Side-chain preferences of an antibody Fv designed against a Chryseobacterium DnaA-domain protein

The target is a chromosomal replication initiator DnaA C-terminal domain-containing protein from Chryseobacterium.

Target sequence, possibly a single domain (residues cited without a prefix): MSDKSSVLKKVKKIVSTEVGITGAELVSQCRKQEFVYARMIFTCICNKRFGITQKEIAEYLKLKQPMISLYLSNTVKDLQHNERFRRKYNACYDRLNKLEEFHDKIEARNRILSK

Starting Fv (heavy chain H: and light chain L:, each numbered sequentially): VH: QVQLVQSGAEVKKPGASVKVSCKASGYTLTHYNMVWVRQAPGQGLEWMGDLMPEFGIVFYSENFKGRVTMTRDTSTSTVYMELSSLRSEDTAVYYCARRGPALGELTHWGQGTLVTVSS VL: DIQMTQSPSSLSASVGDRVTITCQASQDIDKYLSWYQQKPGKAPKLLIYYADRLEDGVPSRFSGSGSGQDYTLTISSLQPEDFATYYCLQSYSTTSTFGQGTKLEIK

Here is the predicted structure of the unmutated complex.
Amino acid sequence: MSDKSSVLKKVKKIVSTEVGITGAELVSQCRKQEFVYARMIFTCICNKRFGITQKEIAEYLKLKQPMISLYLSNTVKDLQHNERFRRKYNACYDRLNKLEEFHDKIEARNRILSK
Amino acid sequence: QVQLVQSGAEVKKPGASVKVSCKASGYTLTHYNMVWVRQAPGQGLEWMGDLMPEFGIVFYSENFKGRVTMTRDTSTSTVYMELSSLRSEDTAVYYCARRGPALGELTHWGQGTLVTVSS
Amino acid sequence: DIQMTQSPSSLSASVGDRVTITCQASQDIDKYLSWYQQKPGKAPKLLIYYADRLEDGVPSRFSGSGSGQDYTLTISSLQPEDFATYYCLQSYSTTSTFGQGTKLEIK
Repeated sequence: MSDKSSVLKKVKKIVSTEVGITGAELVSQCRKQEFVYARMIFTCICNKRFGITQKEIAEYLKLKQPMISLYLSNTVKDLQHNERFRRKYNACYDRLNKLEEFHDKIEARNRILSK
Repeated sequence: QVQLVQSGAEVKKPGASVKVSCKASGYTLTHYNMVWVRQAPGQGLEWMGDLMPEFGIVFYSENFKGRVTMTRDTSTSTVYMELSSLRSEDTAVYYCARRGPALGELTHWGQGTLVTVSS
Repeated sequence: DIQMTQSPSSLSASVGDRVTITCQASQDIDKYLSWYQQKPGKAPKLLIYYADRLEDGVPSRFSGSGSGQDYTLTISSLQPEDFATYYCLQSYSTTSTFGQGTKLEIK
């Protein structure tokens, strides 16, 4: 529970920052294009990168599960055809990759320094 | 440690196909985009295409449209580039390279695979 | 596709010289430009990314600058190990494009 909840919060913060909206706007029911794009990226990262189920994402976003499936399929289409969306998606992955690389460096240093 | 290890040199006849592999280690393949670049003898670098491994989405150079297929196998952390209808001018060293994140820089390169096309 | 025009195509210089190499894009690429060094028989090596950021482990004599369409790689004090061919790459569009390369010979 706490591991999935912390991942959801982390991904929400990263995606909302990179898209230029608030975390509250991301999890809202508002249909503005920027908010929908943010929920699509959030959904994709949580599901594909972190293995959070569509049901769990639907509960977090307070949406029905068919909407989550639609977000995943539309993400693939927009990655292929929408350069602006693709840049936002890649920026979110960049942020996640940089955080993971930083944590890996800290863990490697700690192993070297341990007695 | 990030490593990209490519398959060995190939000698092919005109009209044949070649499939070059690039095995990634030290990171999760689906987290970064992969690029194929070639270099003919004495010539510059030529971008061939980009692969987004999570979805298998590929963006090809128009110069190779219809002859290049880029694929991946996430279970073996391996990407592939297949070039068909080979011509002598396809003789080159073929590189895989991993993009950095959204900034697009090529941070890690494979060792290169020489493909020689001769009759 | 965005064209990258790199100049000069070749260059001779002495150890200790300041060397500049330029790339011009056919449109604004918003600093999505990187520089690579390639020695004979080797894969290229990243030097500079996002126009002016030095890759870890690259000597500080290498620097990059530019914005919009015009970008420059500078080697402030040329060393013998710097003889190589240098390439720029734009990564602004989905279809990346290399410059033609600059062969640097040291005399």

All structures and effects described here are computational predictions, untested by experiment.

The first mutant changes H:His31 to Ala in CDR-H1 and H:Pro101 to His in CDR-H3, and the predicted effect is strongly negative. In the starting design, H:His31 lies against Arg49 and hydrogen-bonds to it, while H:Pro101 rests on Asp94. The mutant cannot be placed reliably on the target, so neither edit can be singled out. The starting design remains the incumbent, the best design so far.

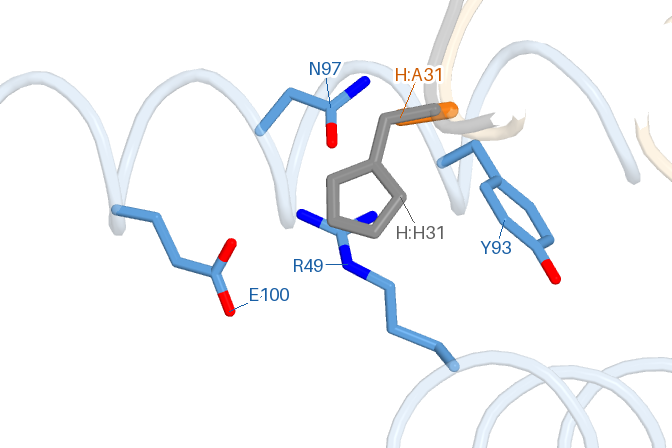
H:His31 to Ala, with the old side chain in gray, the new one in orange, and target residues Arg49, Tyr93, Asn97 and Glu100 in blue. Throughout, dashed lines are the polar contacts of just the one model drawn; the description keeps to bonds found in a majority of the models.

Changing H:His31 to Tyr, with H:Glu105 to Pro in CDR-H3, comes out far ahead in the prediction. Tyrosine gives up the hydrogen bond to Arg49 but keeps the packing there and a backbone hydrogen bond to Asn97. Position 105 has no stable target contact before or after. A broader ring may suit the arginine, or proline may stiffen the loop. Both edits enter the incumbent.

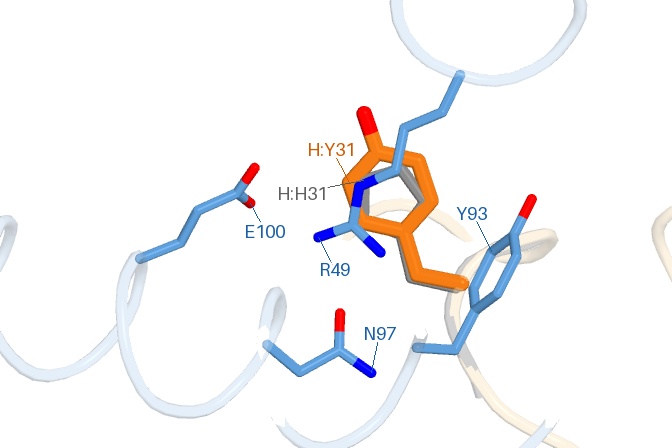
H:His31 to Tyr beside Arg49, Tyr93, Asn97 and Glu100.

The pairing of H:Asn33 to Thr in CDR-H1 with H:Phe59 to Trp in CDR-H2 is computed to be highly unfavorable. Position 33 loses a marginal contact with Asn90. Tryptophan still covers Gln80 and Arg86 and adds a hydrogen bond to the Gln80 backbone, while L:Thr94 trades its hydrogen bond to Arg86 for contacts with Glu83. These exchanges do not readily explain so large a loss.

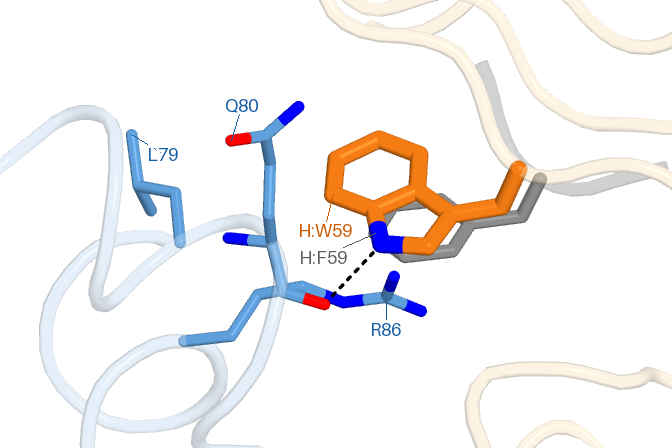
H:Phe59 to Trp beside Leu79, Gln80 and Arg86.

For H:Val58 to Thr in CDR-H2 with L:Thr95 to Pro in CDR-L3, the predicted effect is positive. Neither position steadily touches the target in this comparison. Elsewhere, H:Asn33 gains a hydrogen bond to Asn90, and L:Thr94 exchanges its bond to Arg86 for a backbone bond to Glu83. The benefit may be indirect, through loop shape. Both edits are carried forward.

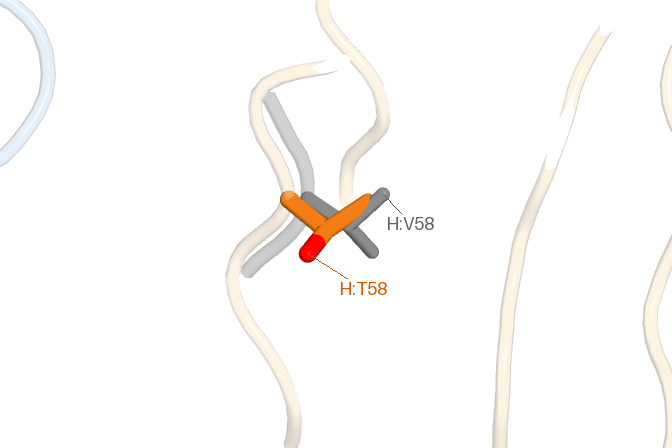
H:Val58 to Thr, with no target residue near enough to draw.

The single edit H:Gly100 to Asp in CDR-H3 is computed to be favorable and joins the incumbent. Glycine grazes Asp94, whereas aspartate has no lasting target contact. H:Glu54 gains a hydrogen bond to Tyr93, and the bond from H:Asn33 to Asn90 disappears. The contacts give no clear cause, although replacing a flexible glycine might restrain the loop.

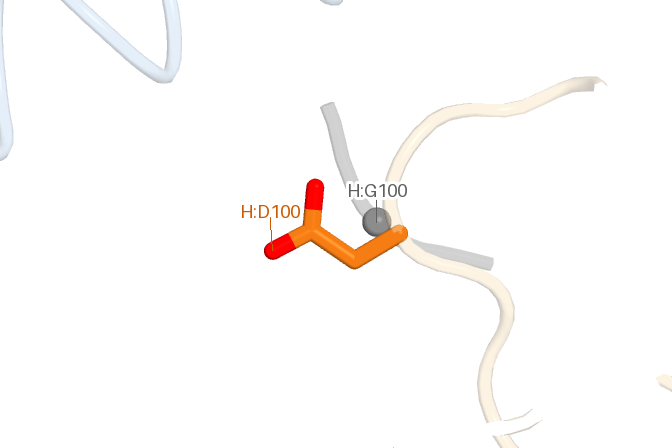
H:Gly100 to Asp, with no target residue close enough to appear.

A mutant carrying H:Glu54 to Gln and H:Phe55 to Val, both in CDR-H2, comes out behind in the prediction. Glutamine stays against Lys48 and bonds to its backbone, but loses the hydrogen bond to Tyr93. The incumbent's phenylalanine spans Cys44, Lys48, Val76 and Leu79, of which valine reaches only Leu79. Uncovering this largely nonpolar patch is a plausible cost.

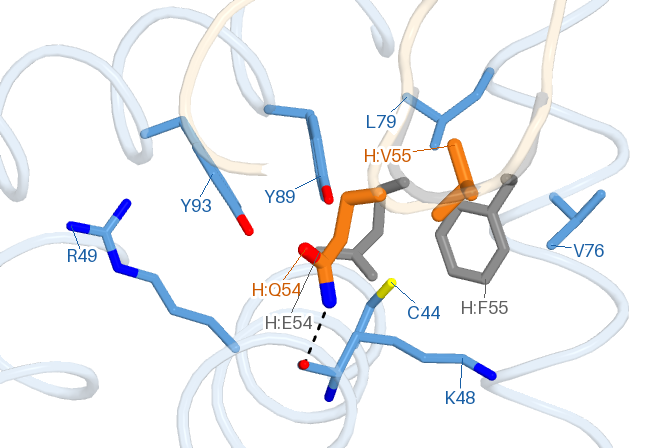
H:Phe55 to Val and H:Glu54 to Gln near Cys44, Lys48, Val76, Leu79 and Tyr93.

On its own, H:Phe55 to Tyr has a strongly negative predicted effect. The ring meets the same target residues as before, and H:Asp100 now lies near the like-charged Glu101. The added hydroxyl finds no hydrogen-bond partner on the target, which suggests a penalty for taking a polar group out of water without compensation.

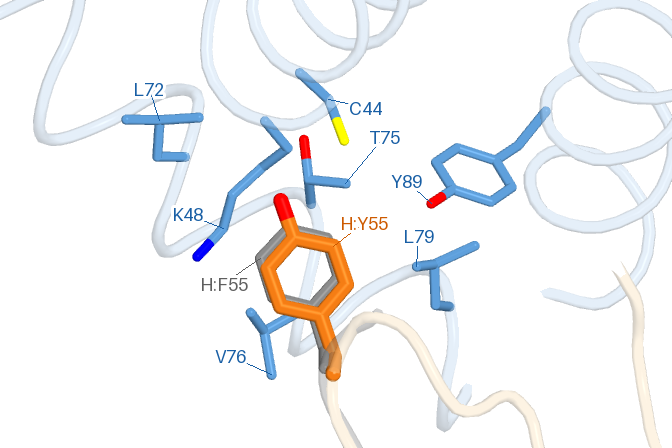
H:Phe55 to Tyr among Cys44, Lys48, Val76, Leu79 and Tyr89.

Combining H:Phe55 to Asp with H:Phe59 to Leu puts the mutant far behind in the prediction. Aspartate hydrogen-bonds to Tyr89 but abandons the ring's packing, and H:Glu54 comes away from Lys48. Leucine retains the contacts with Gln80 and Arg86. A charge on the nonpolar patch is the likelier cause, though the two edits are not separated.

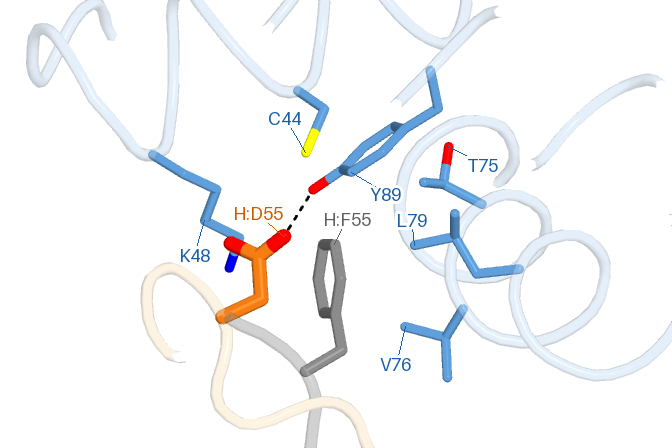
H:Phe55 to Asp among Cys44, Lys48, Val76, Leu79 and Tyr89.

Together, H:Tyr31 to Leu and H:Phe55 to Trp are computed to be very unfavorable. Leucine preserves the contacts with Arg49 and Asn97. Tryptophan extends to Thr75 and Tyr89, hydrogen-bonding to the latter, but its neighbors lose contacts: H:Met52 with Arg86, H:Glu54 with Tyr93, and H:Thr58 with Gln80, a backbone hydrogen bond present in the incumbent. The bulkier ring may displace the rest of CDR-H2, and losing the ring at position 31 may also matter.

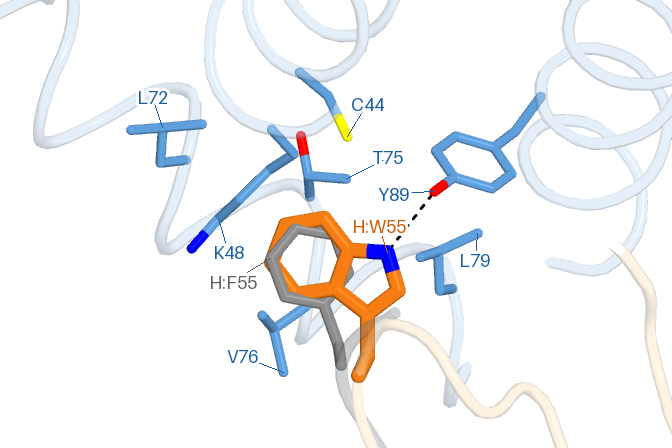
H:Phe55 to Trp among Cys44, Lys48, Thr75, Val76, Leu79 and Tyr89.

With H:Ile57 to Met in CDR-H2 and L:Tyr92 to Asp in CDR-L3, the predicted effect is sharply negative. Methionine touches Val76, Leu79 and Gln80 as isoleucine does, and aspartate adds a salt bridge to the existing backbone bond with Arg87. However, H:Met52 leaves Arg86 and Tyr89, and H:Glu54 loses its bond to Tyr93. The new ion pair apparently cannot offset a less well seated CDR-H2.

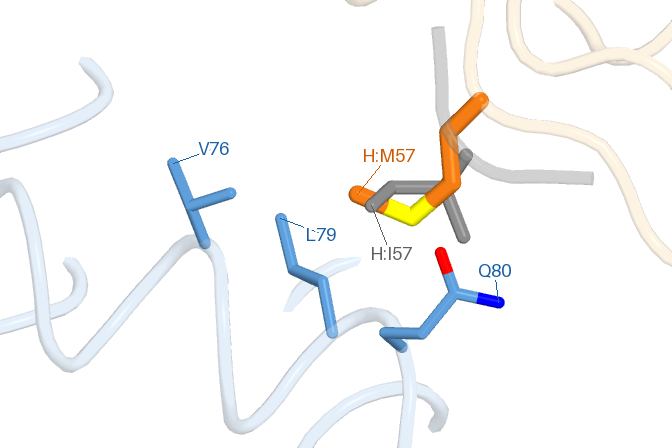
H:Ile57 to Met beside Val76, Leu79 and Gln80.

Changing only H:Met52 to Thr, in CDR-H2, comes out far behind in the prediction. Methionine reaches Leu79, Arg86 and Tyr89, whereas the short, branched threonine holds no steady contact. A long, flexible, nonpolar side chain seems to be needed to bridge the gap to the target here.

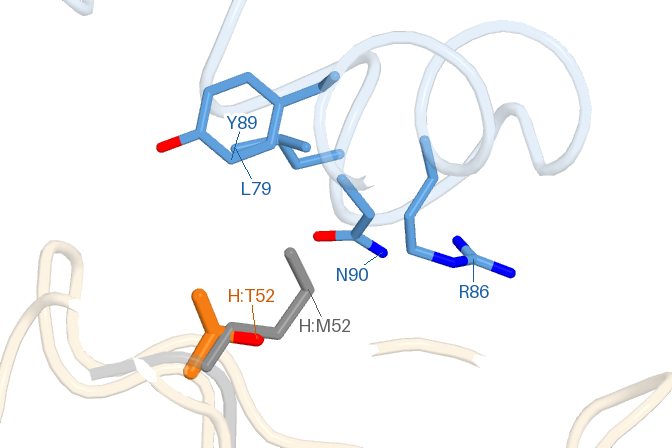
H:Met52 to Thr near Leu79, Arg86, Tyr89 and Asn90.

The mutant with H:Tyr32 to Phe in CDR-H1 and H:Phe55 to Met is predicted to be about level with the incumbent, which stays in place. Phenylalanine lies against Asn97 as tyrosine does, suggesting that the hydroxyl is dispensable. Methionine misses Val76 but retains Cys44, Lys48 and Leu79. Unless the edits offset each other, position 55 needs nonpolar bulk of the right reach more than aromaticity.

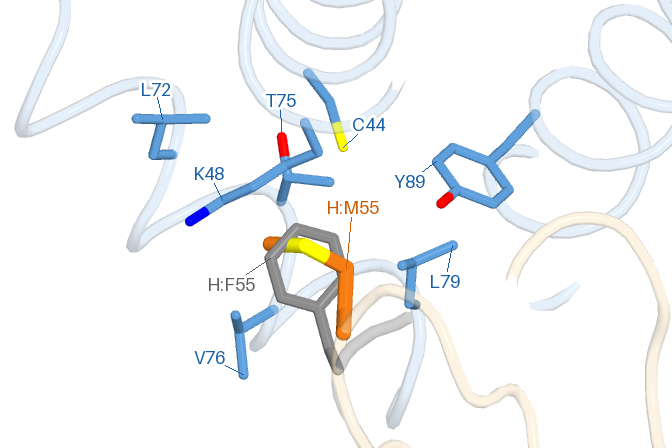
H:Phe55 to Met among Cys44, Lys48, Val76 and Leu79.

Introducing H:Tyr31 to Ile alongside H:Asn33 to Asp is computed to be strongly unfavorable. Isoleucine keeps the Arg49 and Asn97 contacts and adds Tyr93, while position 33 loses its faint contact with Asn90. H:Met52 also withdraws from Arg86 and Tyr89. That withdrawal, the missing ring or an unpaired charge near the interface could each contribute.

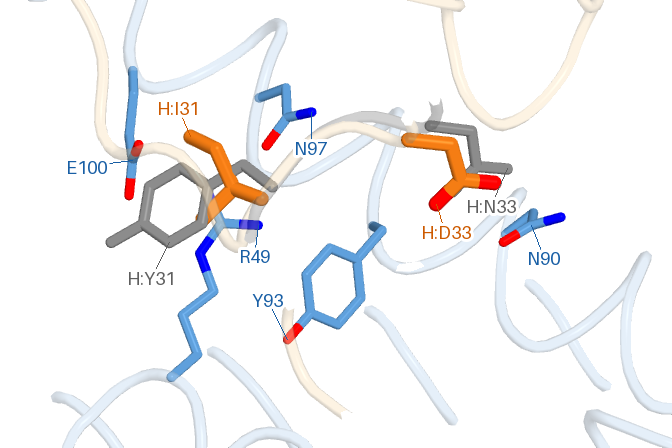
H:Tyr31 to Ile and H:Asn33 to Asp near Arg49, Asn90, Tyr93 and Asn97.

For H:Tyr31 to Arg with L:Ser93 to Gly in CDR-L3, the predicted effect is negative. Arginine forms a salt bridge with Glu100 but also sits against the positive Arg49, and repulsion may cancel the gain. Position 93 of the light chain only brushes Glu83 in either form, and H:Met52 again loses Arg86 and Tyr89.

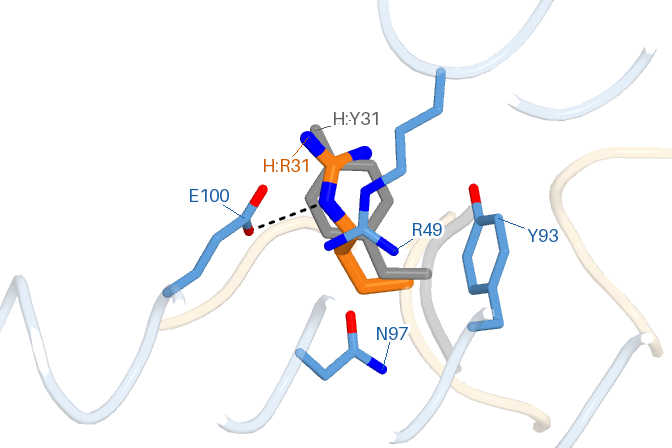
H:Tyr31 to Arg beside Arg49, Tyr93, Asn97 and Glu100.

The edits H:Tyr32 to Leu and H:Glu54 to Leu leave the mutant far behind in the prediction. H:Leu32 scarcely reaches Asn97, and the backbone bond from H:Tyr31 to that residue is lost. H:Leu54 still meets Lys48, but its side chain cannot hydrogen-bond to Tyr93. The H:Thr58 bond to Gln80 also goes, so both loops appear to lose polar anchors.

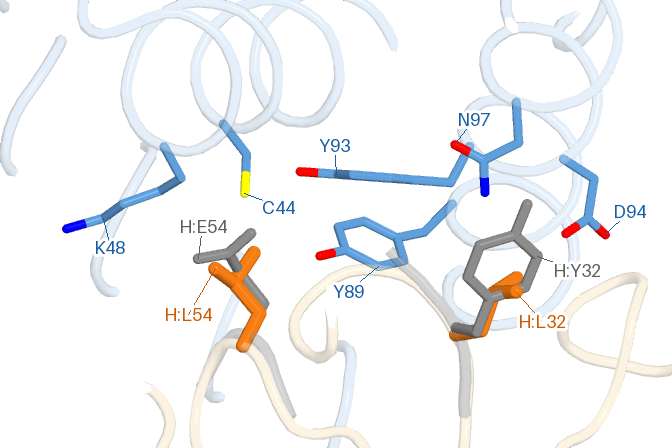
H:Glu54 to Leu and H:Tyr32 to Leu near Lys48, Tyr93, Asp94 and Asn97.

Taken alone, H:Tyr32 to His is computed to be unfavorable. Histidine maintains the contact with Asn97, and H:Asp100 approaches Glu101, as in several other mutants. The contacts explain little, but a smaller, more polar ring may cover Asn97 less well.

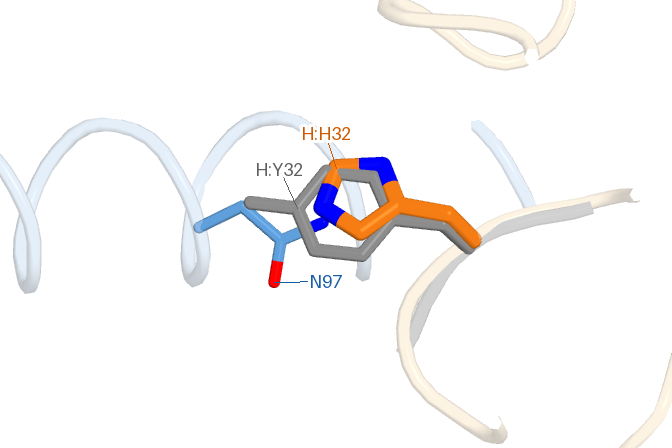
H:Tyr32 to His beside Asn97.

When H:Phe55 to Leu accompanies H:Phe59 to Leu, the predicted effect is negative. H:Leu55 holds Cys44 and Lys48 but misses Val76 and Leu79, while H:Leu59 retains Gln80 and Arg86. The loss is smaller than when aspartate occupies position 55 alongside the same H:Leu59, supporting a preference for nonpolar chemistry on this patch.

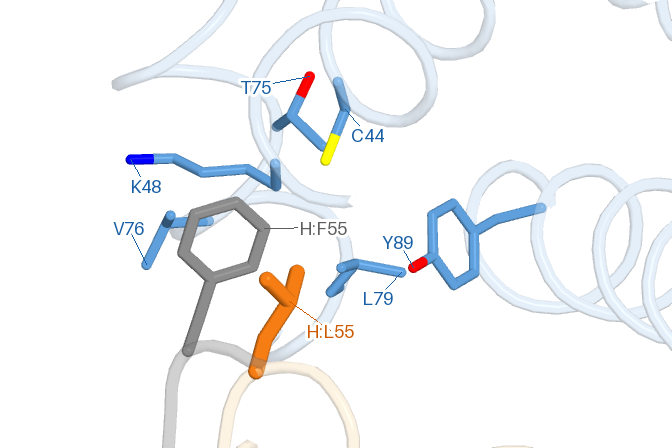
H:Phe55 to Leu among Cys44, Lys48, Val76 and Leu79.

The best design overall carries H:His31 to Tyr, H:Val58 to Thr, H:Gly100 to Asp, H:Glu105 to Pro and L:Thr95 to Pro. It comes out far ahead of the starting design in the prediction, with a confidently modelled interface.

Final sequence: VH: QVQLVQSGAEVKKPGASVKVSCKASGYTLTYYNMVWVRQAPGQGLEWMGDLMPEFGITFYSENFKGRVTMTRDTSTSTVYMELSSLRSEDTAVYYCARRDPALGPLTHWGQGTLVTVSS VL: DIQMTQSPSSLSASVGDRVTITCQASQDIDKYLSWYQQKPGKAPKLLIYYADRLEDGVPSRFSGSGSGQDYTLTISSLQPEDFATYYCLQSYSTPSTFGQGTKLEIK

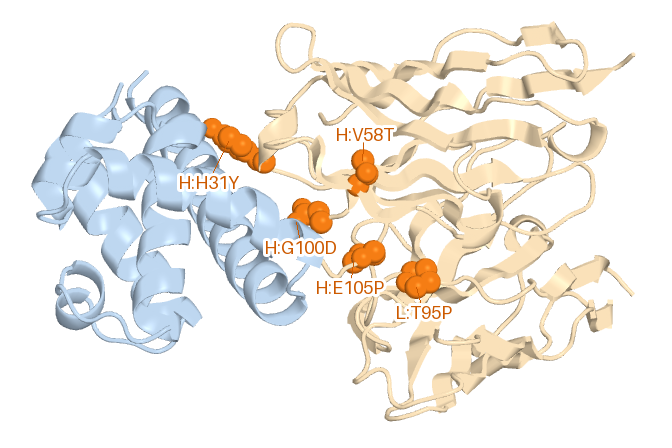
The final complex, with the target in pale blue, the binder in pale orange and side chains that differ from the start as orange spheres.

The predictions favor a binder that lays CDR-H2 across the target's helical surface around Leu79. Position H:55 is best served by phenylalanine, with methionine a possible substitute, whereas mutants with shorter, polar or bulkier residues there all fall behind. Around it, the favored arrangement has a long nonpolar H:Met52, a branched H:Ile57, H:Phe59 over Gln80 and Arg86, and H:Glu54 bonding to Tyr93, although of these only position 52 is tested alone. In CDR-H1, the predictions favor tyrosine at H:31 against Arg49, and tyrosine or probably phenylalanine at H:32 against Asn97. H:Pro101 and H:Ala102 on Asp94, and the backbone bond between L:Tyr92 and Arg87, complete the interface.

Beyond that surface, the predictions favor aspartate at H:100 and possibly the prolines at H:105 and L:95, perhaps for their effect on loop shape. They argue against shortening H:Met52, placing a hydroxyl or charge at H:55, setting a positive charge beside Arg49, or accepting a new hydrogen bond or salt bridge at the expense of existing packing.